# Substitutions in a minibinder against a DUF4625 protein

The target is a DUF4625 domain-containing protein from a Flavobacteriales bacterium.

Target sequence: MKSLKYILVALLLLAFSCKKEEVDPEFRITLKNTTPTNLQEFQENVMVTIEYQHPEGFMGFSDPDYLSLEIHDSRLTNPDFYHLQPLSPPSQTISIQGKINIEIDSPFRFGNGNSETLTYSLRIQDNKSKWSNTVTTPIITVNK

The site consists mostly of loops, with a short stretch of strand, and mixes aromatic, polar and charged side chains. Facing it is a 79-residue minibinder with four strands.

Starting binder sequence: DDFDRYLGGQVKIRVRIADGDPVVIIRSLRPMSLAPFLKVVEDAVAWLKEKYGPDAKIEARVARRNGSDRYVAALRVLR

This is the structural model for those sequences.
């Protein structure tokens, strides 16, 4: 694969990233659980459970190209983005509350020590492109 | 710097920056044989040497998830 094509795509994405992010103060998530918080690298996924509430219903996007879940590994410069399936029925006149279980692929050490620590910071986006607040996991230890 | 690539729906390749250094992360998305997975790793090593020079020392750590035919690899350039 030619690296020049990816450089051109990255430059185009930067040109479009000047827009102000929309945060909805009534679209809230809370961190409910993170497990495990001490794991063997490569072998164990991390399950994060969040609870959400949205006064006008949360639908997400059915199109998998819309990446409505942001997860930022504290060791990385930039966050990762993932698709969330729609979380609520078509009725959008009722305030809703629910839970989401997010399975994060097994982390591993980036360096050569016997262990590393990290946190994950998460937020989600509704079908009107408004972001929730951010929640941060407890410290997770990743062992060799 | 960051990018993602999917190879035939079997393997996802991510390039990310940790402490200013690139890390290449390769994950099988479904069970697969080791040999084709290692071929993807070899291609990624070649790409890193193209970018950082043929004498670049590349660490590649490859692991199998216990009880499965799923693989993950982490590549970095040694300083």
């Amino acid at each position: 694969m030619k690296s020049l094509k990816y450089i051109l795509v990255a430059l185009l994405l930067l040109a479009f990233s000047c827009k102000k992010e929309e945060v909805d103060p009534e679209f809230r998530i809370t961190l409910k659980n993170t497990t495990p918080t001490n794991l063997q690298e490569f072998q164990e996924n991390v399950m994060v459970t969040i609870e959400y509430q949205h006064p006008e219903g949360f639908m997400g996007f059915s199109d998998p190209d819309y990446l409505s879940l942001e997860i930022h590994d504290s060791r990385l410069t930039n966050p990762d983005f993932y698709h969330l399936q729609p979380l609520s029925p078509p009725s959008q006149t009722i305030s809703i509350q629910g839970k989401i279980n997010i399975e994060i692929d097994s982390p591993f050490r980036f360096g050569n020590g016997n262990s590393e620590t990290l946190t994950y910071s998460l937020r989600i986006q509704d079908n009107k492109s408004k972001w929730s607040n951010t929640v941060t996991t407890p410290i997770i230890t990743v062992n060799k | 710097d960051d990018f993602d690539r999917y190879l035939g729906g079997q393997v996802k390749i991510r390039v990310r920056i940790a402490d200013g250094d690139p890390v290449v992360i390769i994950r099988s998305l479904r069970p697969m044989s080791l040999a084709p997975f290692l071929k993807v790793v070899e291609d990624a090593v070649a790409w890193l040497k193209e970018k950082y020079g043929p004498d670049a020392k590349i660490e590649a750590r490859v692991a199998r998830r216990n009880g499965s035919d799923r693989y993950v690899a982490a590549l970095r350039v040694l300083r």

All structures and outcomes here are computed, with effects judged by comparing predicted interfaces, not by measurement. Each mutant is made from the template, meaning the best design so far, and compared with it. Target residues are always labelled as such, and all others belong to the binder.

## I17T

What happens when threonine replaces I17 in the first strand?

The modelled interaction gets weaker. T17 keeps the backbone hydrogen bonding to target T77 but no longer rests against that residue as isoleucine does. The binder also shifts, and A18 loses touch with target F110. The larger, nonpolar side chain may help hold this strand in position.

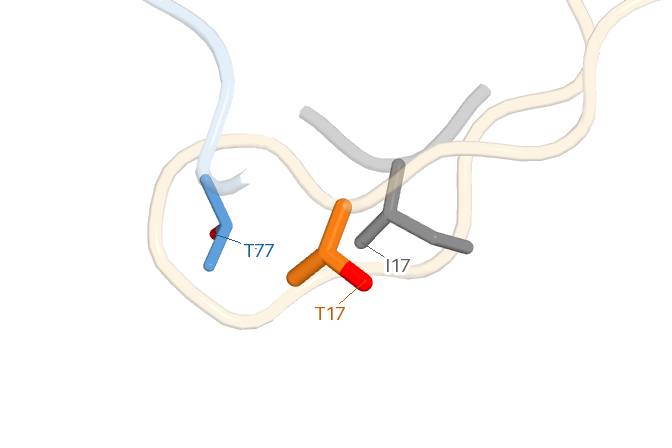
I17T beside target T77, with the old side chain gray, the new one orange and the target's residues blue. Throughout, dashed lines are the polar contacts of just the one model drawn; the description keeps to bonds found in a majority of the models.

## D4T+R61Y

How does the binder fare with threonine at loop position 4 and tyrosine at position 61 in the third strand?

It is expected to be a far weaker binder. In the template, R61 forms a salt bridge with target E41 and a hydrogen bond to the backbone of target R109, while D4 has no stable partner. The mutant cannot be placed reliably on the target, so its contacts are unknown. Losing the basic side chain is a plausible cause, although D4T may contribute.

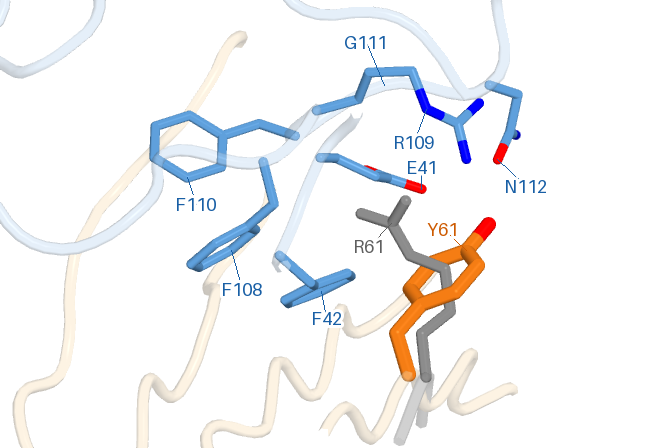
R61Y with target E41, F42 and F108 through N112.

## R16D

What follows from reversing the charge at position 16 in the first strand?

Predicted binding is improved, and this mutant becomes the template. R16 lies against target L76 and pairs with target D80. Aspartate keeps the former contact and adds hydrogen bonds to the backbone of target T77 and N78, and to the side chain of the latter.

Target D80 now engages K12 and R14, while R14 leaves target Y82. The short acid seems to suit the nearby loop, leaving its basic neighbors to handle the target's negative charge.

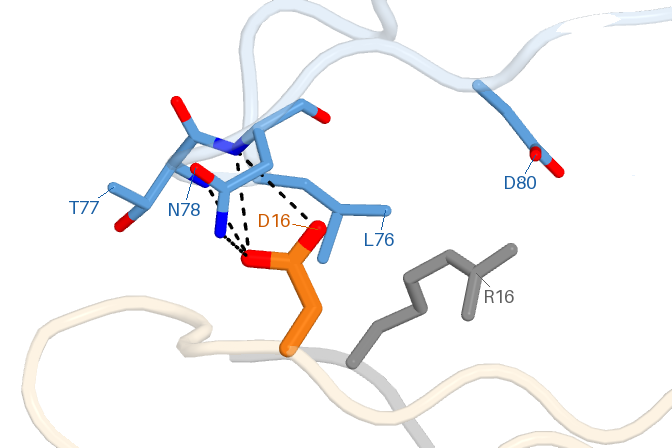
R16D among target L76, T77, N78 and D80.

## R14L+N66T

What is the effect of leucine at position 14 in the first strand, together with threonine at loop position 66?

The pair is computed to be unfavorable. Leucine only grazes the target, giving up arginine's salt bridge with target D80 and its hydrogen bond to the backbone of target N78. T66 preserves the bonding of N66 to target Q43. That points toward R14L, though the substitutions are not tested separately.

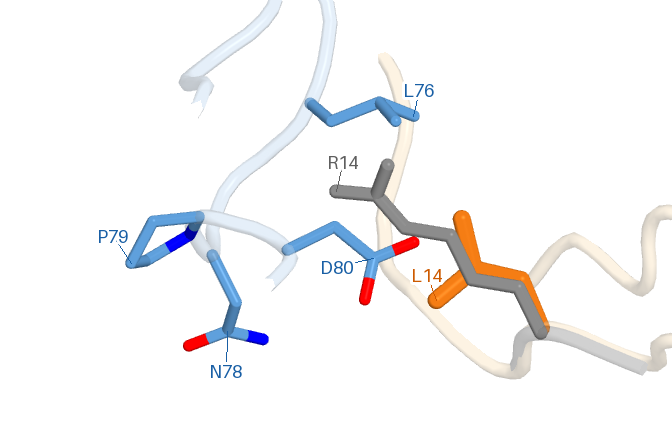
R14L near target L76, N78, P79 and D80.

## R65L+N66K

Does it matter if these adjacent loop residues become leucine and lysine?

Predicted binding is essentially unchanged, so the template stays. Arginine's hydrogen bonds to target Q43 and N45 give way to leucine's packing against target F42 and D105. Position 66 trades hydrogen bonding with target Q43 for a backbone pairing with target F42. The gains and losses appear to cancel.

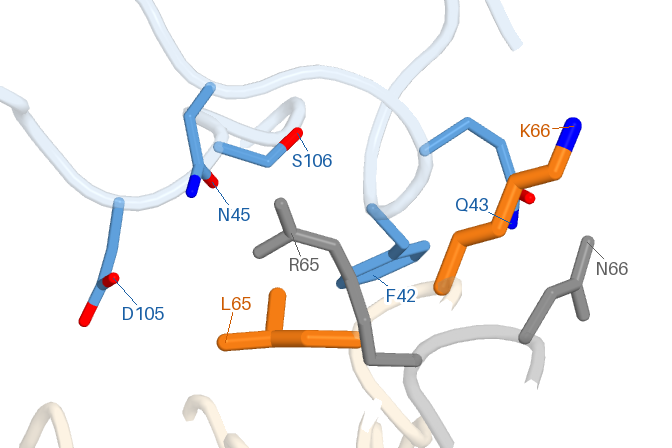
R65L+N66K with target F42, Q43, N45, D105 and S106.

## V15E+R61K

What comes of glutamate at position 15 in the first strand and lysine at position 61?

Together they are expected to enhance affinity, and both enter the template. Lysine gives up arginine's salt bridge with target E41, but keeps the hydrogen bond to the backbone of target R109 and also reaches that of target G111. Nearby, E59 gains a hydrogen bond to target N112.

Lysine's compact charged tip may fit the carbonyls of this loop better. Neither valine nor glutamate at position 15 makes a lasting contact, but an indirect contribution remains possible.

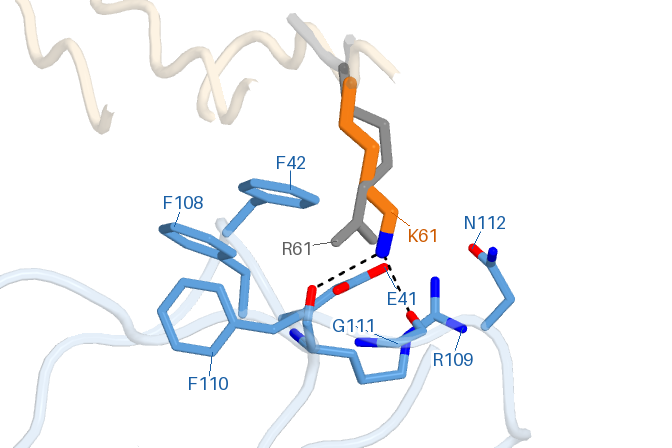
R61K with target E41, F42 and F108 through N112.

## F3T

How does the design respond to threonine in place of F3, near the amino terminus?

The modelled interaction stays about the same, and the substitution is not kept. Neither side chain settles against the target, which probably explains why the aromatic ring makes so little difference.

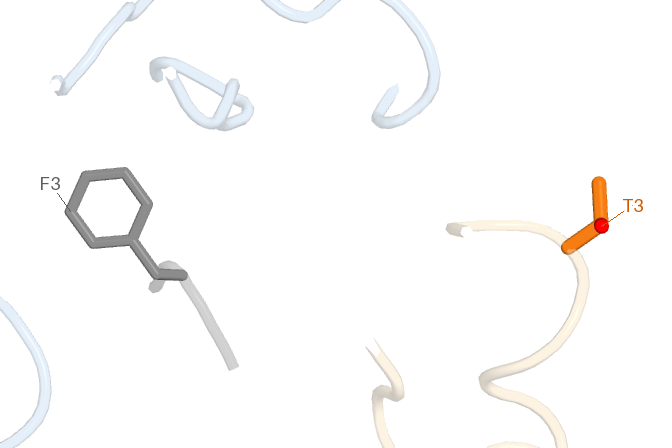
F3T with the old binder laid onto the new pose and no target residue near enough to draw.

## R14H+R27L

What if the arginines at positions 14 and 27, in the first and second strands, become histidine and leucine?

Predicted binding is greatly reduced. H14 loses the salt bridge with target D80 and the hydrogen bond to target N78. L27 no longer reaches target D105 or the backbone of target S106. Removing positive charge opposite separate acidic spots is a likely cause, though the share of each substitution is unknown.

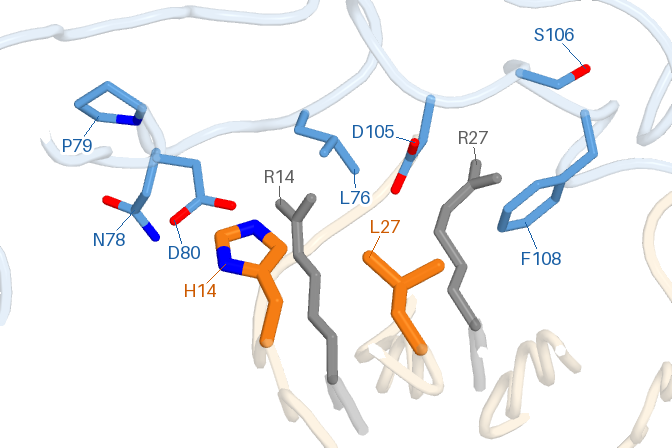
R14H+R27L with target residues including N78, D80, D105 and S106.

## A18V+R65L

What does valine at position 18 in the first strand do when combined with leucine at position 65?

This mutant is expected to be a stronger binder and becomes the template. Like alanine, V18 sits against target F110, but it offers the ring more nonpolar surface. L65 exchanges arginine's contacts with target Q43 and N45 for packing against target D105. Elsewhere, R27 gains a salt bridge with target D105, and I25 meets target L76.

R65L brings no net change alongside N66K, so A18V may matter here, but neither substitution is tested alone.

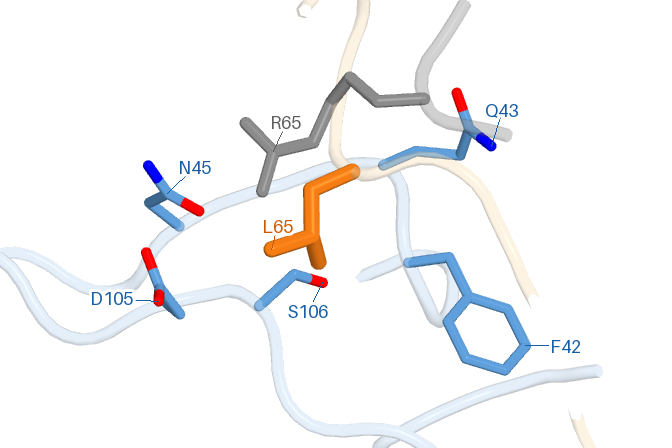
R65L with target F42, Q43, N45, D105 and S106.

## K12S+A63L

How do serine at position 12 in the first strand and leucine at position 63 in the third affect the complex?

The modelled interaction gets much weaker. Serine loses lysine's salt bridge with target D80 and its hydrogen bond to the backbone of target F81. L63 touches target F42 just as alanine does. Lost charge and reach offer the more visible explanation, although added bulk at position 63 could also cost something.

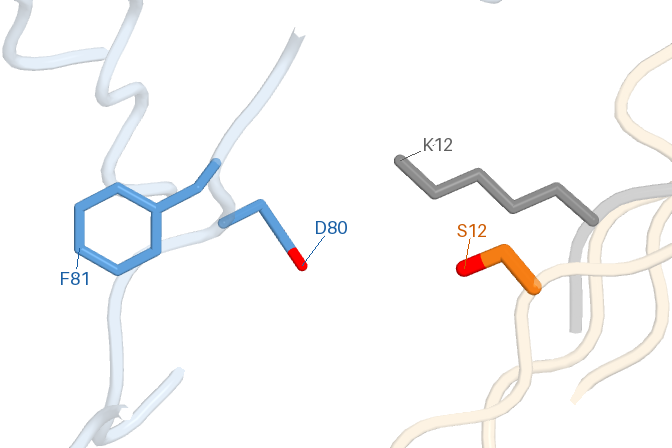
K12S beside target D80 and F81.

## R76V

What results from exchanging R76 in the fourth strand for valine?

The substitution is computed to be highly unfavorable. Arginine donates a hydrogen bond to the backbone of target F110, whereas valine has no side-chain donor and merely brushes that residue. K12 also loses its hold on target D80 and F81, suggesting that R76 helps seat the binder as a whole.

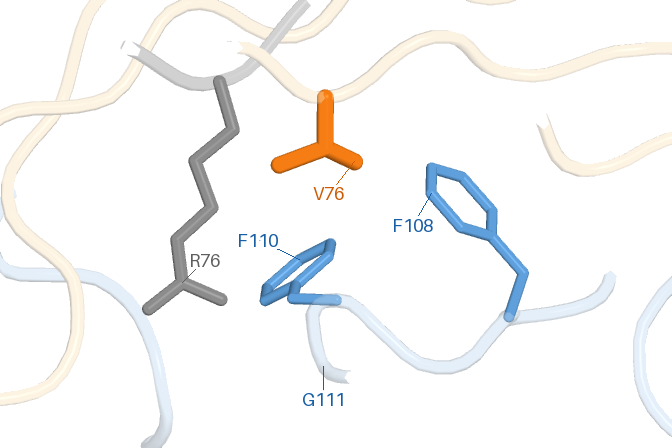
R76V near target F108, F110 and G111.

## D16E+D19N

What happens with two conservative substitutions, a longer acid at position 16 and an amide at loop position 19?

They are expected to reduce affinity sharply. E16 still contacts target L76 and T77 but loses aspartate's interactions with target N78, and the backbone bonding between I17 and target T77 disappears. Position 19 has no persistent contact before or after. The extra methylene may push the strand out of alignment, though D19N cannot be excluded.

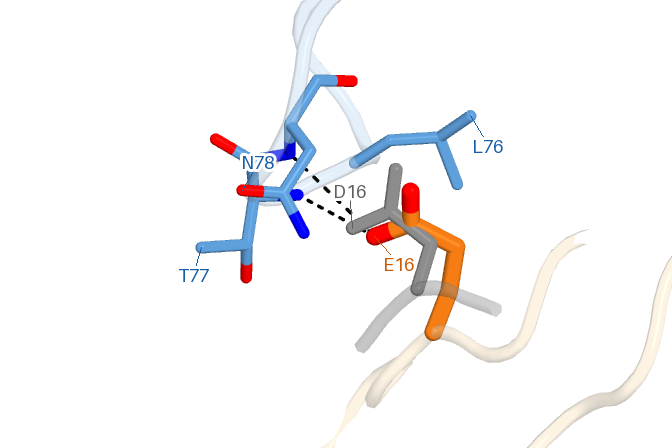
D16E beside target L76, T77 and N78.

## I17T+G67V

How does threonine at position 17 fare on the present template, accompanied by valine at loop position 67?

Predicted binding is reduced. T17 makes a side-chain hydrogen bond to target T77, but the backbone pairing that I17 has with that residue is lost. Neither G67 nor V67 engages the target consistently. The result agrees with I17T alone and suggests that the new polar contact is a poor exchange for isoleucine.

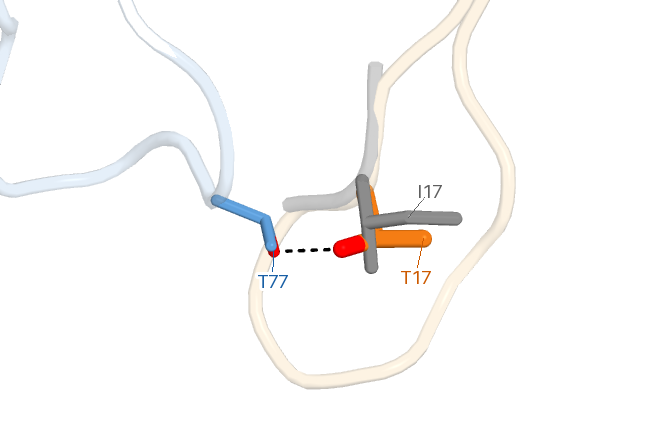
I17T next to target T77.

## R14Y+V23D

What is the consequence of tyrosine at position 14 and aspartate at position 23 in the second strand?

The mutant is expected to be a much weaker binder. In the template, R14 bonds to target N78, P79 and D80, and V23 lies at the fringe of target L76. No dependable arrangement emerges for the mutant, so the cause is uncertain. Losing arginine and placing a charge beside a nonpolar residue could both hurt.

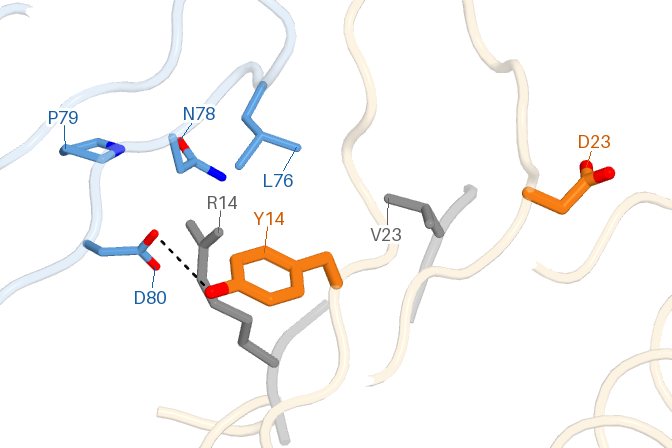
R14Y+V23D with target L76, N78, P79 and D80.

## I17S+I25W

What if I17 shrinks to serine while I25, in the second strand, grows to tryptophan?

The combination is computed to be unfavorable. S17 retains backbone pairing with target T77 and adds a side-chain hydrogen bond. W25 still meets target L76 but contacts target F108 instead of target F110, and R27 loses its salt bridge with target D105. Either a polar residue at position 17 or the bulky ring could be responsible.

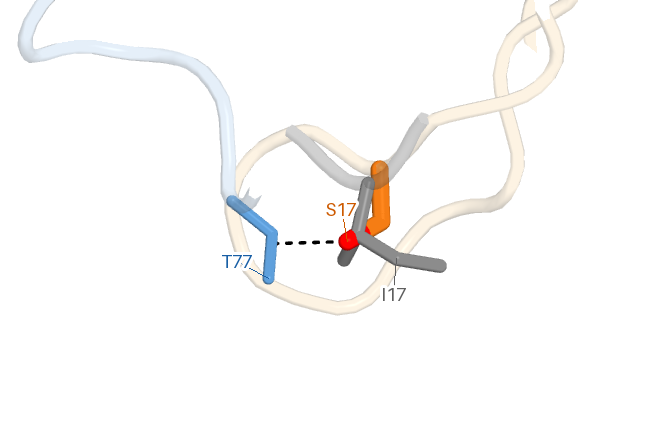
I17S next to target T77.

## E59R+L65E

How does the interface respond to arginine at position 59 in the third strand and glutamate at position 65?

The modelled interaction gets far weaker. R59 loses glutamate's hydrogen bond to target N112, and E65 bonds to target S106 in place of leucine's packing against target D105. The binder shifts, and the salt bridge between R70 and target D105 is lost. Repulsion may contribute, since an acid is introduced near target D105 and a base near the loop carrying target R109.

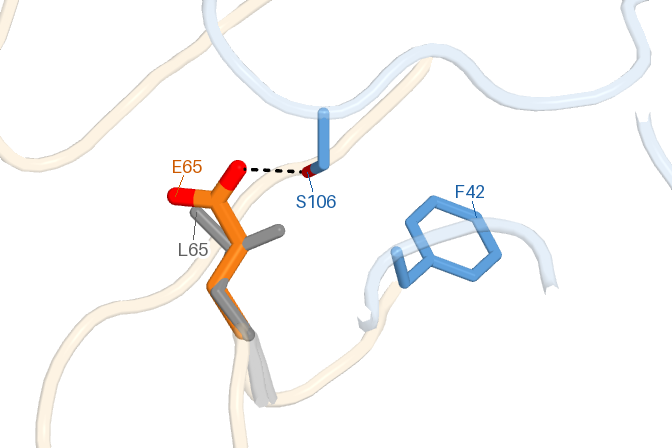
L65E with target F42 and S106, the old binder laid onto the new pose.

## K61R+A63L

What does returning arginine to position 61 do when position 63 becomes leucine?

The pair is expected to reduce affinity greatly. R61 regains the salt bridge with target E41 and leans on target F42, but lacks lysine's hydrogen bond to target G111. L63 keeps alanine's contact with target F42.

These contacts hardly explain so large a drop. Both mutants carrying A63L fare badly, which hints at crowding without proving it.

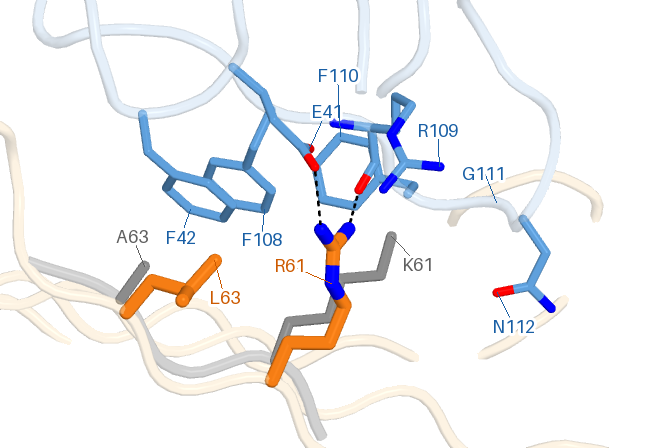
K61R+A63L with target E41, F42 and F108 through N112.

## R5L

Does replacing R5 in the amino-terminal loop with leucine make a difference?

Predicted binding is about the same, and the template keeps R5. Neither residue holds a contact with the target, so this charge appears to matter little to the interface.

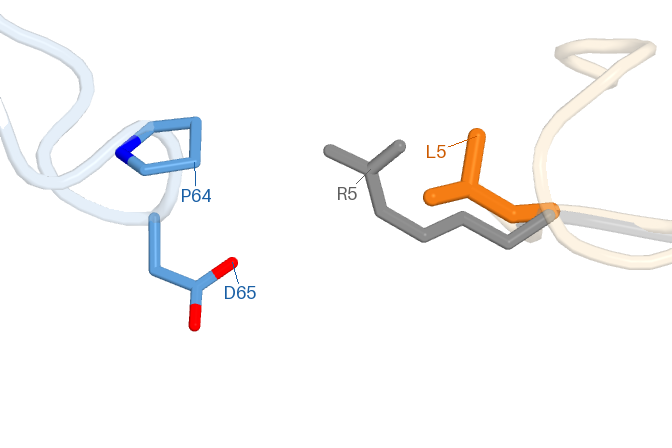
R5L with target P64 and D65.

## D16T

What happens when threonine takes the place of D16?

The mutant is expected to be a weaker binder. Threonine only skims target L76 and T77, losing aspartate's hydrogen bonds to target T77 and N78. K12 also lets go of target D80 and F81. Being small and polar seems insufficient here without aspartate's carboxylate.

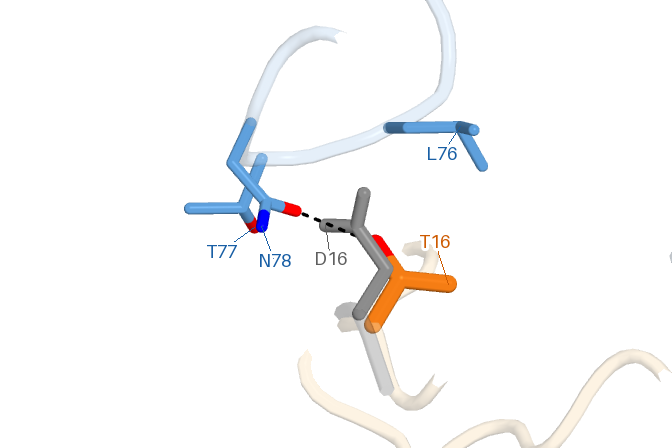
D16T beside target L76, T77 and N78.

## The resulting design

The best design overall is the one reached with A18V+R65L. It carries V15E+R16D+A18V+R61K+R65L relative to the start and is expected to be a far stronger binder, with a confidently predicted interface.

Final binder sequence: DDFDRYLGGQVKIREDIVDGDPVVIIRSLRPMSLAPFLKVVEDAVAWLKEKYGPDAKIEAKVARLNGSDRYVAALRVLR

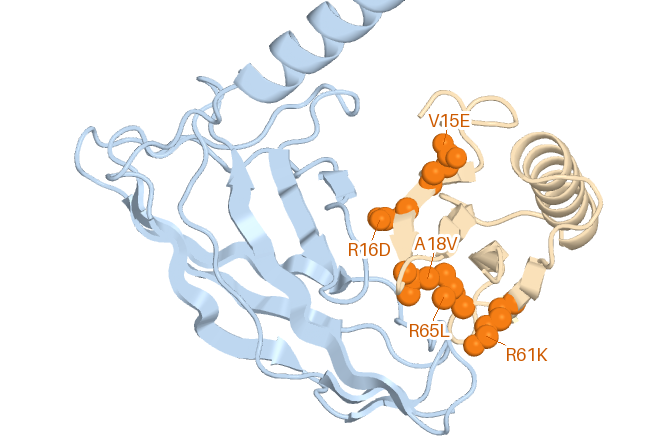
The whole final complex, with the target pale blue, the binder pale orange and side chains that differ from the start as orange spheres.

## What this target wants from a binder

Along the first strand, the predictions favor long basic side chains, K12 and R14, around target D80 and the neighboring backbone. Position 16 does best with aspartate, which bonds to target T77 and N78 more fully than arginine, glutamate or threonine. At position 17, where the backbone pairs with target T77, they favor isoleucine over small polar residues.

Opposite target F42, L76, F108 and F110, the favored design presents small to medium nonpolar side chains: V18, I25, A63, V72 and A74. Target D105 is met by the positive charges of R27 and R70 and by packing from L65, while N66 holds the backbone of target F42 and Q43. Along the target loop from R109 to N112, the predictions favor hydrogen bonding, with K61 and R76 donating to the backbone and E59 meeting target N112.

The clearest things to avoid, each predicted from a single substitution, are threonine at position 16 or 17 and valine in place of R76. Paired substitutions also argue, less directly, against removing the positive charge at position 12, 14, 27 or 61, enlarging position 25 or 63, placing an acid at position 23 or 65, or reversing the charge at position 59. The substitutions tried at positions 3 and 5 leave predicted binding essentially unchanged.